A lysine at the end of a strand is the landmark of this site on a universal stress protein family protein from Actinomycetes. It offers both backbone hydrogen bonds and a positive charge, with arginines and a patch of leucines nearby. All the complexes here are modelled, so both structures and binding outcomes are predictions, not measurements.

Target: MAIAVGFTTKPEGQAALSTAVSEARLRNLSIVAVVPEDADLEAARTQLAESGVPHEVRPCQDLQPLADALLELAETSTVEFIVIGLRRRTPVGKLLLGSNAQRILLDAPCPVVAVKARTDG

Starting 81-residue minibinder: MSAAETRRIIRAIRAAKRAVRRGEDGIVPIGANKDLVARSVENEYAIIWKGGRTVEPTHSYNLSADDIVDIFSVFENRLLQ

Predicted structure:
């Protein structure tokens, strides 16, 4: 049983991974981290190794949107839930919900948990 | 999706936004076994898509009531278009 998480090195991706690690520890689950940017793969591997949580790091396929990769993973394997990160509020005071987050929140065949990036993070 | 079902979901979103503004849980029943749920946790919120199963949050996920209202408004606006 695994938690699937979408990871980037941006604040929202860091918040998602931190939350996934905390939840995996509390629930005795492993993590599958899906990484849309190849440049972020080593950061994902390093941070997950430091966490001590059993894990797998998977890149997205050529130009595959993060939502497609996470939804595909949830449909083809045993995923307890998905964790996604949301961006902090913009200067105009609204939270911007990207297309990946919208799709995951409504289309996943499993629960989806969203976490907002912290302002200091 | 029918026009009548779309109107029902929009009304549910608006009711959920009102509940969240009162500090209560916001529940948007989208379809059979499909709910979008904002759960109140220690003066903040966790948002959960319930695709047939439910995960109970163990703590807040740094979401305010205003954040939830904004998220629900994104979905409302998509349905109005």
């Amino acid at each position: 049983m695994a938690i699937a998480v979408g990871f980037t090195t941006k604040p929202e991706g860091q918040a998602a991974l931190s939350t996934a690690v905390s939840e995996a520890r509390l629930r005795n689950l492993s993590i599958v981290a899906v990484v849309p940017e190849d440049a972020d793969l080593e950061a994902a591997r390093t941070q997950l190794a430091e966490s001590g949580v059993p894990h797998e790091v998977r890149p997205c396929q050529d130009l595959q949107p993060l939502a497609d990769a996470l939804l595909e993973l949830a449909e083809t394997s045993t995923v307890e839930f998905i964790v996604i990160g949301l961006r902090r509020r913009t200067p105009v005071g609204k939270l911007l919900l990207g297309s990946n987050a919208q799709r995951i929140l409504l289309d996943a065949p499993c629960p989806v948990v969203a976490v907002k990036a912290r302002t200091d993070g | 999706m029918s026009a009548a079902e779309t109107r029902r979901i929009i009304r549910a979103i608006r009711a959920a936004k009102r509940a969240v503004r009162r500090g209560e849980d916001g529940i948007v029943p989208i379809g059979a076994n499909k709910d979008l749920v904002a759960r109140s946790v220690e003066n903040e919120y966790a948002i959960i898509w319930k695709g047939g199963r439910t995960v109970e949050p163990t703590h807040s996920y740094n979401l305010s009531a205003d954040d939830i209202v904004d998220i629900f408004s994104v979905f409302e606006n998509r349905l109005l278009q």

Substitutions are always in the binder, and abbreviated residues, like that lysine, Lys116, are the target's unless I say otherwise. Each candidate is built on and compared with the reference, meaning the best design so far.

The first candidate changes glutamate 56 to lysine and asparagine 62 to phenylalanine, both in a long loop. The glutamate's backbone hydrogen-bonds to Arg27, while the asparagine bonds to the backbone of Lys116 and Ala117. Applied to this binder, the pair yields a looser predicted binder. Position 56 keeps its bond, but the phenylalanine lies against Val113. Losing the asparagine's bonds is a plausible cause.

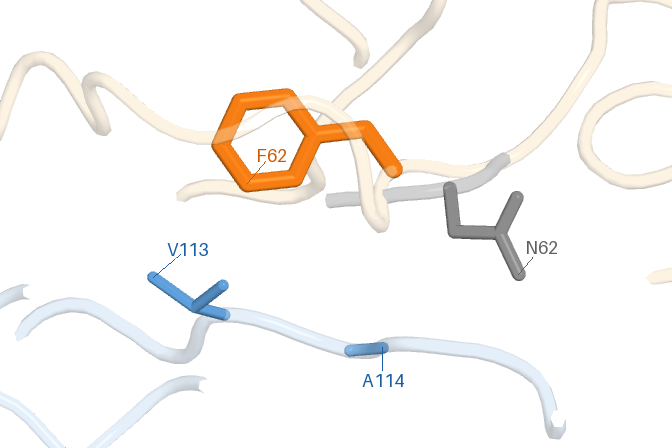
Asparagine 62 to phenylalanine near Val113 and Ala114, with the old side chain gray, the new one orange and target residues blue. The close-ups each come from a single predicted structure, whose polar contacts are dashed; a bond that most other predictions lack is treated as absent in the text.

Next come isoleucine 48 to phenylalanine, in the third strand, and aspartate 70 to lysine, in the second helix. The isoleucine grazes Val112, and the aspartate forms a salt bridge with Arg89. The computed outcome, compared with the reference, is a loss. The ring reaches Val113, but binder positions 67 and 70 both lose their bridges to Arg89. Lysine may suit this positive neighbourhood poorly.

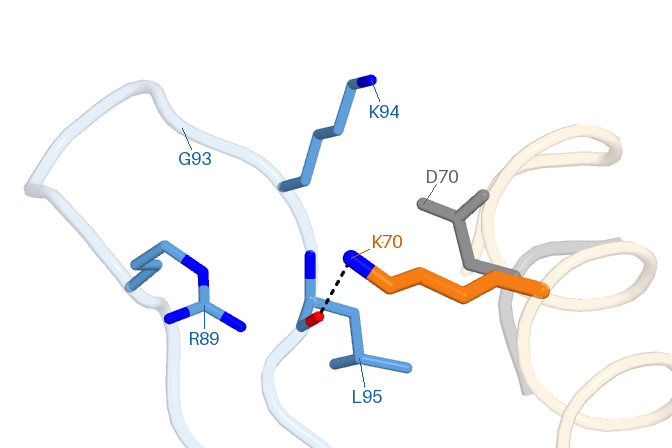
Aspartate 70 to lysine, with Arg89, Lys94 and Leu95.

Now take valine 55 to glycine and phenylalanine 75 to serine. The loop valine rests on Phe81 and Pro111, and the helical phenylalanine on Leu97, Gln102, Leu105 and Leu106. Against the reference, this likely loses heavily on binding. No reliable pose emerges, presumably because two hydrophobic anchors go at once.

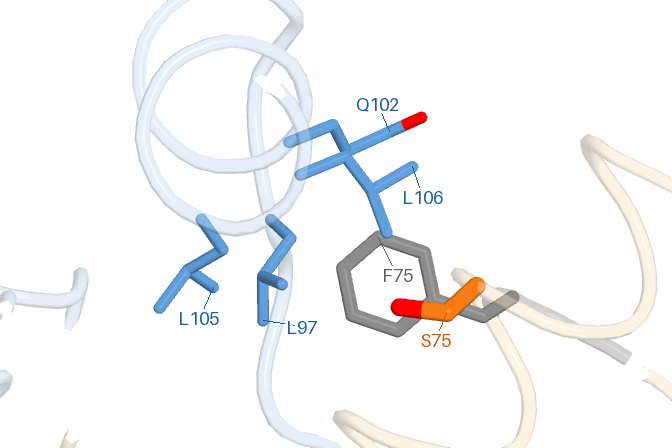
Phenylalanine 75 to serine, with Leu97, Gln102, Leu105 and Leu106.

Another candidate combines isoleucine 47 to phenylalanine, tyrosine 61 to leucine, leucine 63 to phenylalanine and aspartate 66 to glutamine. Positions 47, 63 and 66 touch Ala114, Lys116 and Arg89 respectively. The tyrosine covers Thr19, Val113 and Val115 and hydrogen-bonds to Glu23. The set yields a binder expected to be looser. Both phenylalanines add packing, but binder Leu61 misses Thr19 and Glu23, and the Arg89 bridges vanish. The polar losses may outweigh the added bulk.

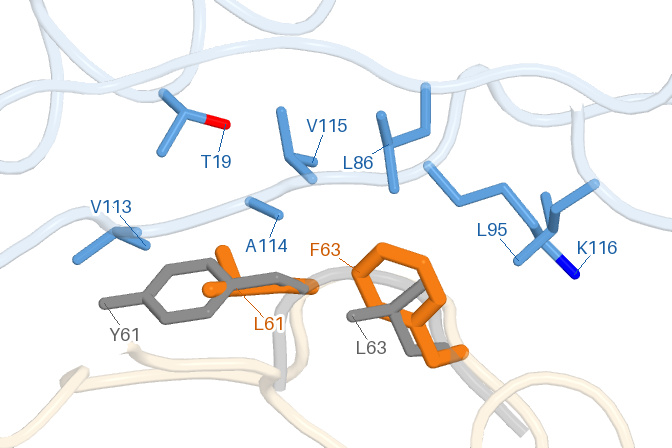
Tyrosine 61 to leucine and leucine 63 to phenylalanine, with Thr19, Leu86, Leu95 and Val113 through Lys116.

Consider arginine 53 to alanine, tyrosine 61 to glutamine, asparagine 62 to histidine and aspartate 67 to leucine. The arginine lies on Pro111, and the other three all engage Lys116. The predicted binding outcome is a large loss. Without a trustworthy pose I can only infer that too much changes around Lys116.

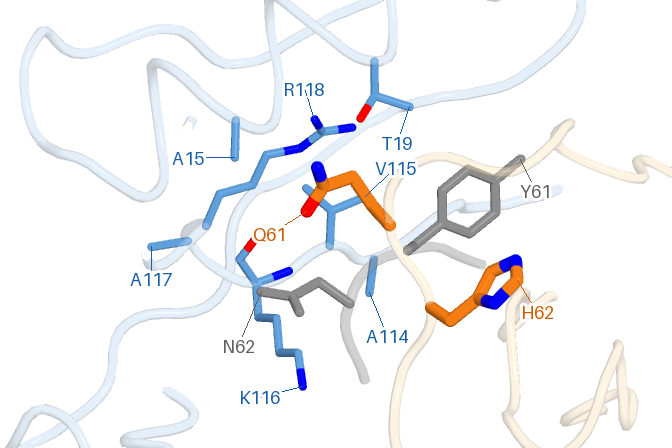
Tyrosine 61 to glutamine and asparagine 62 to histidine, with Thr19 and Ala114 through Arg118.

Isoleucine 48 to tyrosine comes with three helix substitutions: aspartate 67 to glutamate, aspartate 70 to phenylalanine and valine 74 to tryptophan. The isoleucine skims Val112, both aspartates pair with Arg89, and the valine meets Leu97 and Gln102. Against the reference, this likely loses on binding. The new rings all find contacts, but the Arg89 bridges go and binder Phe75 leaves Leu97 and Gln102, perhaps crowded out.

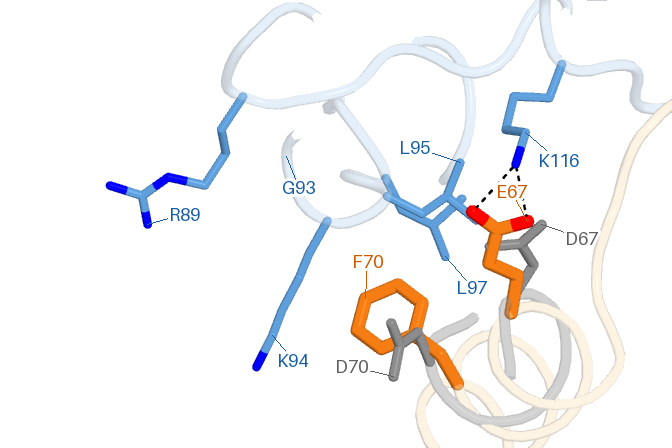
Aspartate 67 to glutamate and aspartate 70 to phenylalanine, with Arg89, Leu95, Leu97 and Lys116.

Phenylalanine 72 to leucine alters a helix position with no lasting target contact. It yields a binder predicted to match the reference. The leucine makes no steady contact either. Both Arg89 bridges disappear here too, so their loss alone probably doesn't explain the earlier results.

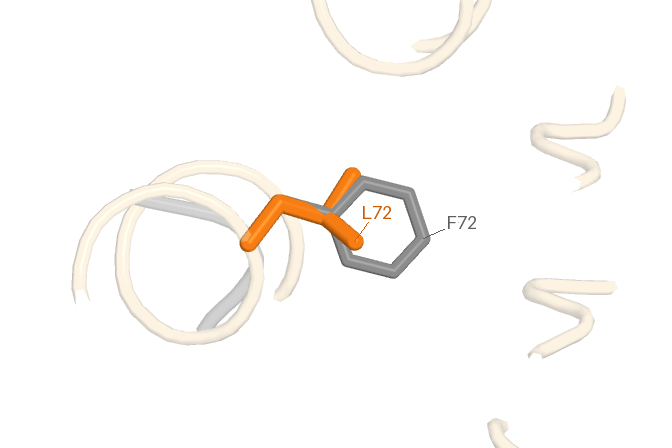
Phenylalanine 72 to leucine, with no target residue close enough to draw.

The next set is leucine 36 to glutamate, isoleucine 47 to threonine, tryptophan 49 to asparagine and threonine 54 to serine. Positions 36 and 54 only brush the target, and the isoleucine touches Ala114. The tryptophan, on the third strand, nestles among Leu105, Leu106, Ala108 and Val112. The modelled outcome is a large loss. The binder shifts and none of the new residues holds a contact, suggesting that this strand needs hydrophobic side chains.

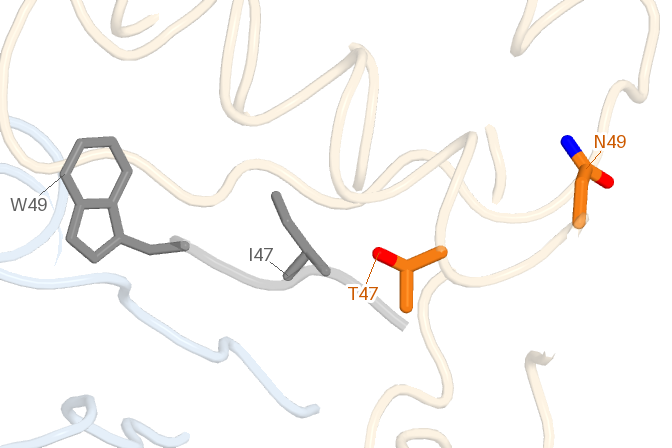
Tryptophan 49 to asparagine and isoleucine 47 to threonine, with no target residue close enough to draw.

Leucine 63 to aspartate changes a loop residue lying against Lys116. Against the reference, it likely loses badly on binding. The aspartate hardly reaches the lysine, and binder Tyr61 and Asn62 lose their bonds to its backbone. An opposite charge looks attractive, but nonpolar packing here probably keeps the loop seated.

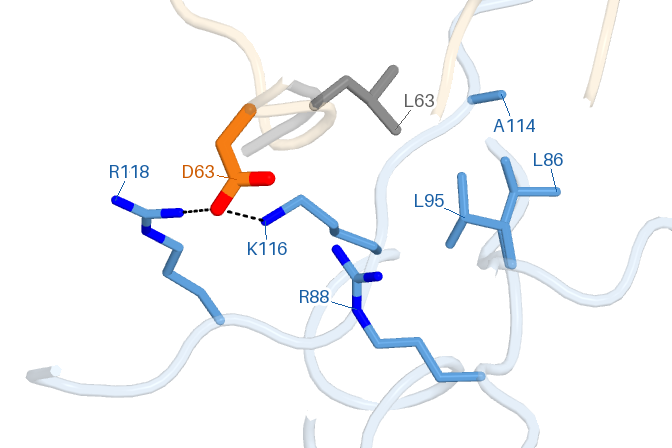
Leucine 63 to aspartate, with Leu86, Arg88, Leu95 and Lys116.

Then we have leucine 36 to alanine, lysine 50 to arginine, histidine 59 to glutamine and serine 64 to aspartate. The lysine has no steady partner, and the others just graze Leu105, Glu23 and Arg89 respectively. Together they yield a tighter predicted binder, which becomes the reference. Binder Gln59 hydrogen-bonds to Glu23, and binder Asp64 bridges to Arg88 and Lys116. These complementary loop contacts are the likeliest explanation, though neither is tested alone.

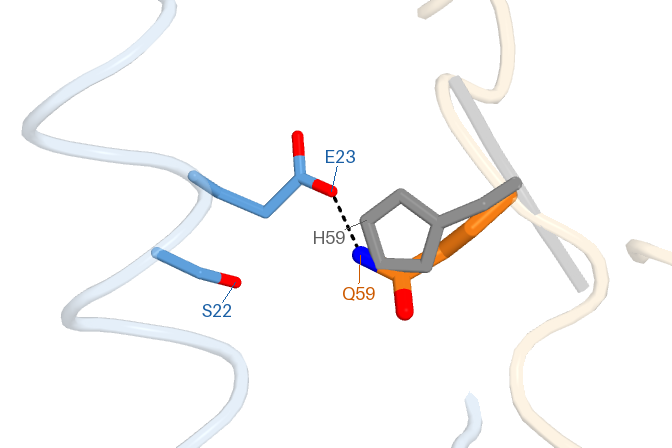
Histidine 59 to glutamine, with Ser22 and Glu23.

Tryptophan 49 to phenylalanine shrinks a ring that now touches Leu105, Pro111 and Val112. The computed outcome is a gain, and the substitution is carried forward. The phenylalanine keeps Leu105 and Val112, and a backbone hydrogen bond to Val112, lost in the previous step, returns. A smaller hydrophobic ring may let the strands pair more comfortably.

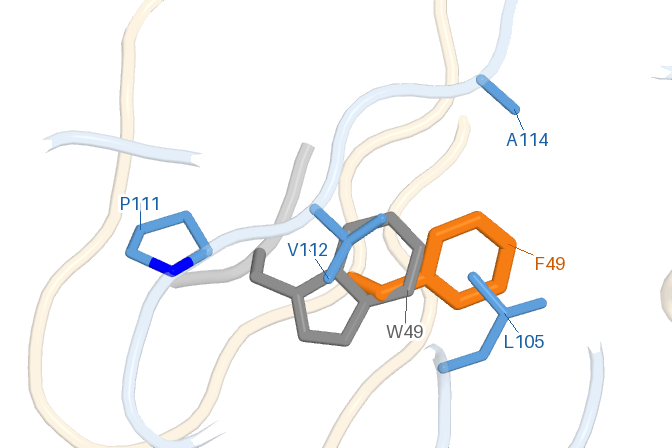
Tryptophan 49 to phenylalanine, with Leu105, Pro111, Val112 and Ala114.

Now try isoleucine 47 to leucine, threonine 54 to tyrosine, threonine 58 to asparagine and leucine 63 to aspartate. The first two make only glancing contact, binder Thr58 bonds to Glu23, and binder Leu63 rests on Lys116. Against the reference, this likely loses on binding. Position 47 gains a backbone bond with Ala114, but position 58 loses Glu23 and the aspartate again packs poorly. Either could be responsible.

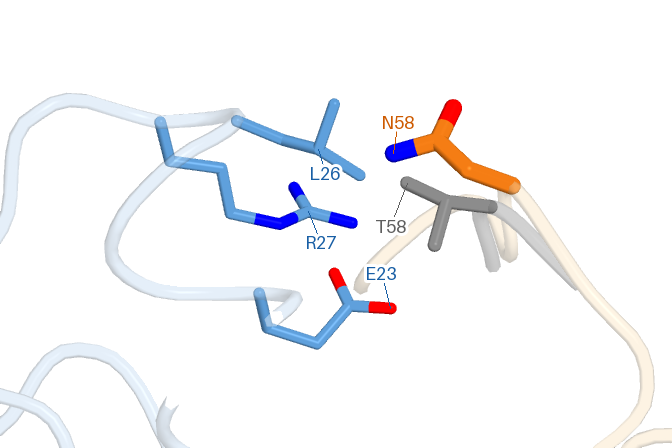
Threonine 58 to asparagine, with Glu23, Leu26 and Arg27.

Tyrosine 61 to isoleucine replaces the residue that spans Thr19, Glu23, Val113 and Val115 and pairs with the Lys116 backbone. It yields a far looser predicted binder. The isoleucine holds no stable contact, probably because a short, branched side chain supplies neither the ring's reach nor its hydroxyl.

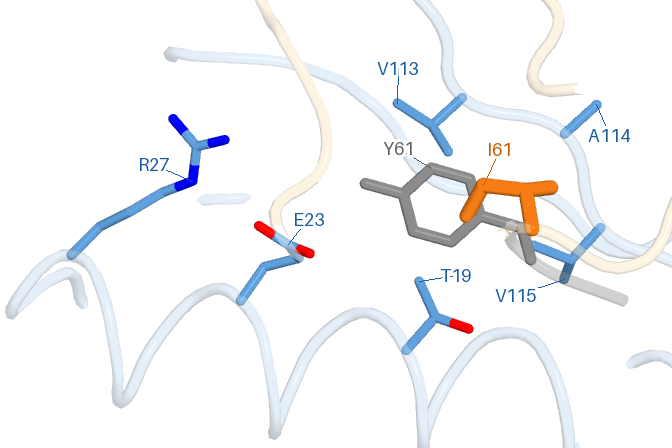
Tyrosine 61 to isoleucine, with Thr19, Glu23, Val113 and Val115.

Arginine 22 to asparagine and arginine 39 to tryptophan fall in the first helix and second strand, where neither arginine has a steady target contact. The predicted outcome is a gain, and both join the reference. The new residues also lack partners, though binder Ile48 now meets Leu105 and pairs with the Val112 backbone. Direct contacts don't explain this result; the effect may be indirect.

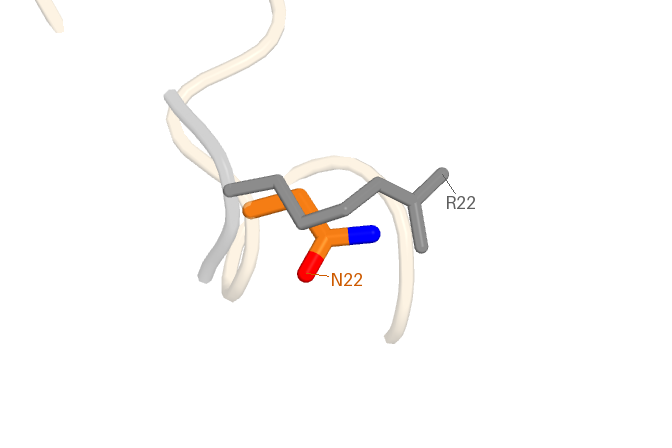
Arginine 22 to asparagine, with no target residue close enough to draw.

Another set is arginine 50 to valine, valine 55 to leucine, asparagine 62 to arginine and arginine 78 to lysine. Binder Arg50 now bonds to the backbone of Leu105, Leu106 and Ala108. Position 55 touches Phe81 and Pro111, 62 holds Lys116 and Arg118, and 78 bridges to Asp107. Against the reference, this likely ties on binding. Position 50's bonds and the Asp107 bridge go, but all four keep some packing and 62 still bonds to Lys116, which may be enough.

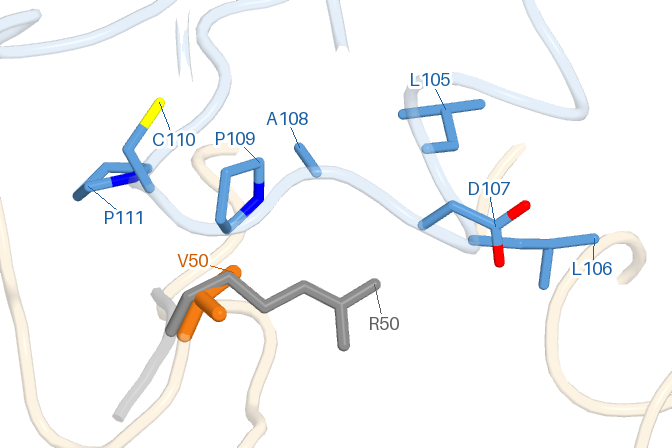
Arginine 50 to valine, with Leu105 through Pro111.

Asparagine 62 to leucine and aspartate 67 to glutamate alter two partners of Lys116, which also engage Arg118 and Arg88 respectively. They yield a binder modelled as equivalent to the reference. The leucine bonds to Lys116 through its own backbone, and the glutamate bridges to Arg89 and Lys116, so similar contacts seem to replace the old ones.

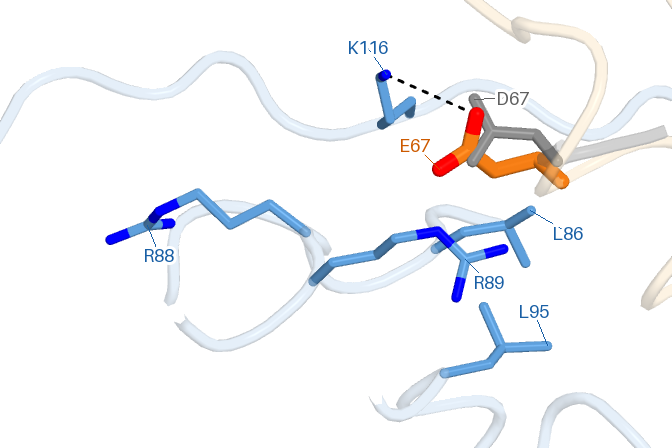
Aspartate 67 to glutamate, with Leu86, Arg88, Arg89 and Lys116.

Aspartate 67 to leucine, by itself, replaces a helix residue bridging to Arg88 and Lys116. The expected binding outcome is a wash. The leucine lies against Leu86, Arg88 and Lys116, apparently trading charge pairing for packing. This suggests it was not the sole cause when the earlier set containing it fared so poorly.

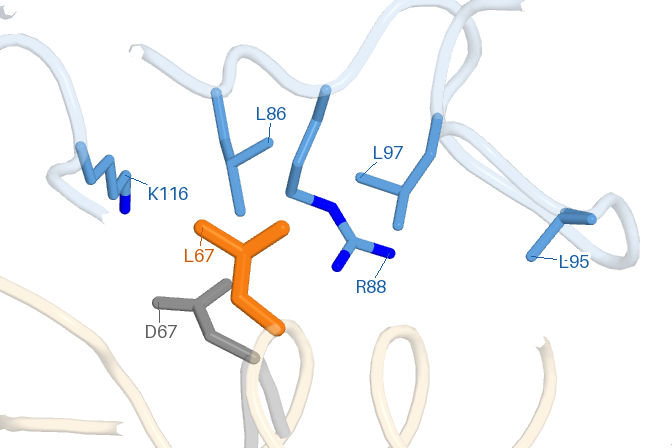
Aspartate 67 to leucine, with Leu86, Arg88, Leu95 and Lys116.

The best design carries arginine 22 to asparagine, leucine 36 to alanine, arginine 39 to tryptophan, tryptophan 49 to phenylalanine, lysine 50 to arginine, histidine 59 to glutamine and serine 64 to aspartate. It is predicted to bind far better than the start, with a confidently modelled interface.

Final sequence: MSAAETRRIIRAIRAAKRAVRNGEDGIVPIGANKDAVAWSVENEYAIIFRGGRTVEPTQSYNLDADDIVDIFSVFENRLLQ

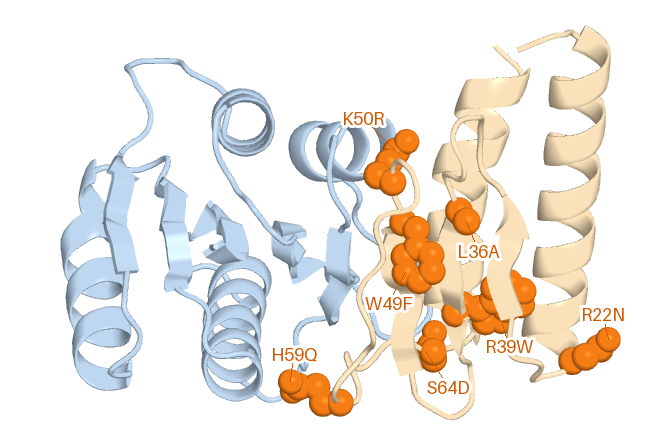
The whole final complex, with the target pale blue, the binder pale orange and side chains that differ from the start as orange spheres.

So the predictions favor a binder loop fitted closely along Val113 through Lys116. The clearest evidence is for tyrosine at binder position 61, reaching Glu23, and a nonpolar residue such as leucine at 63. Grouped substitutions also support threonine 58 and glutamine 59 as hydrogen-bond partners for Glu23, and aspartate 64 facing Lys116. They favor a hydrophobic third strand paired with Val112, with phenylalanine over tryptophan at 49, and probably hydrophobic residues at 55 and 75 to cover Phe81 and the Leu105 and Leu106 patch.

Binder positions 50, 67, 72 and 78 look more tolerant, as does 62 when a hydrogen bond to Lys116 survives. The predictions argue against aspartate at 63, replacing the ring at 61, swapping hydrophobic anchors for small or polar residues, and assuming that extra aromatic bulk will pay for the contacts it displaces.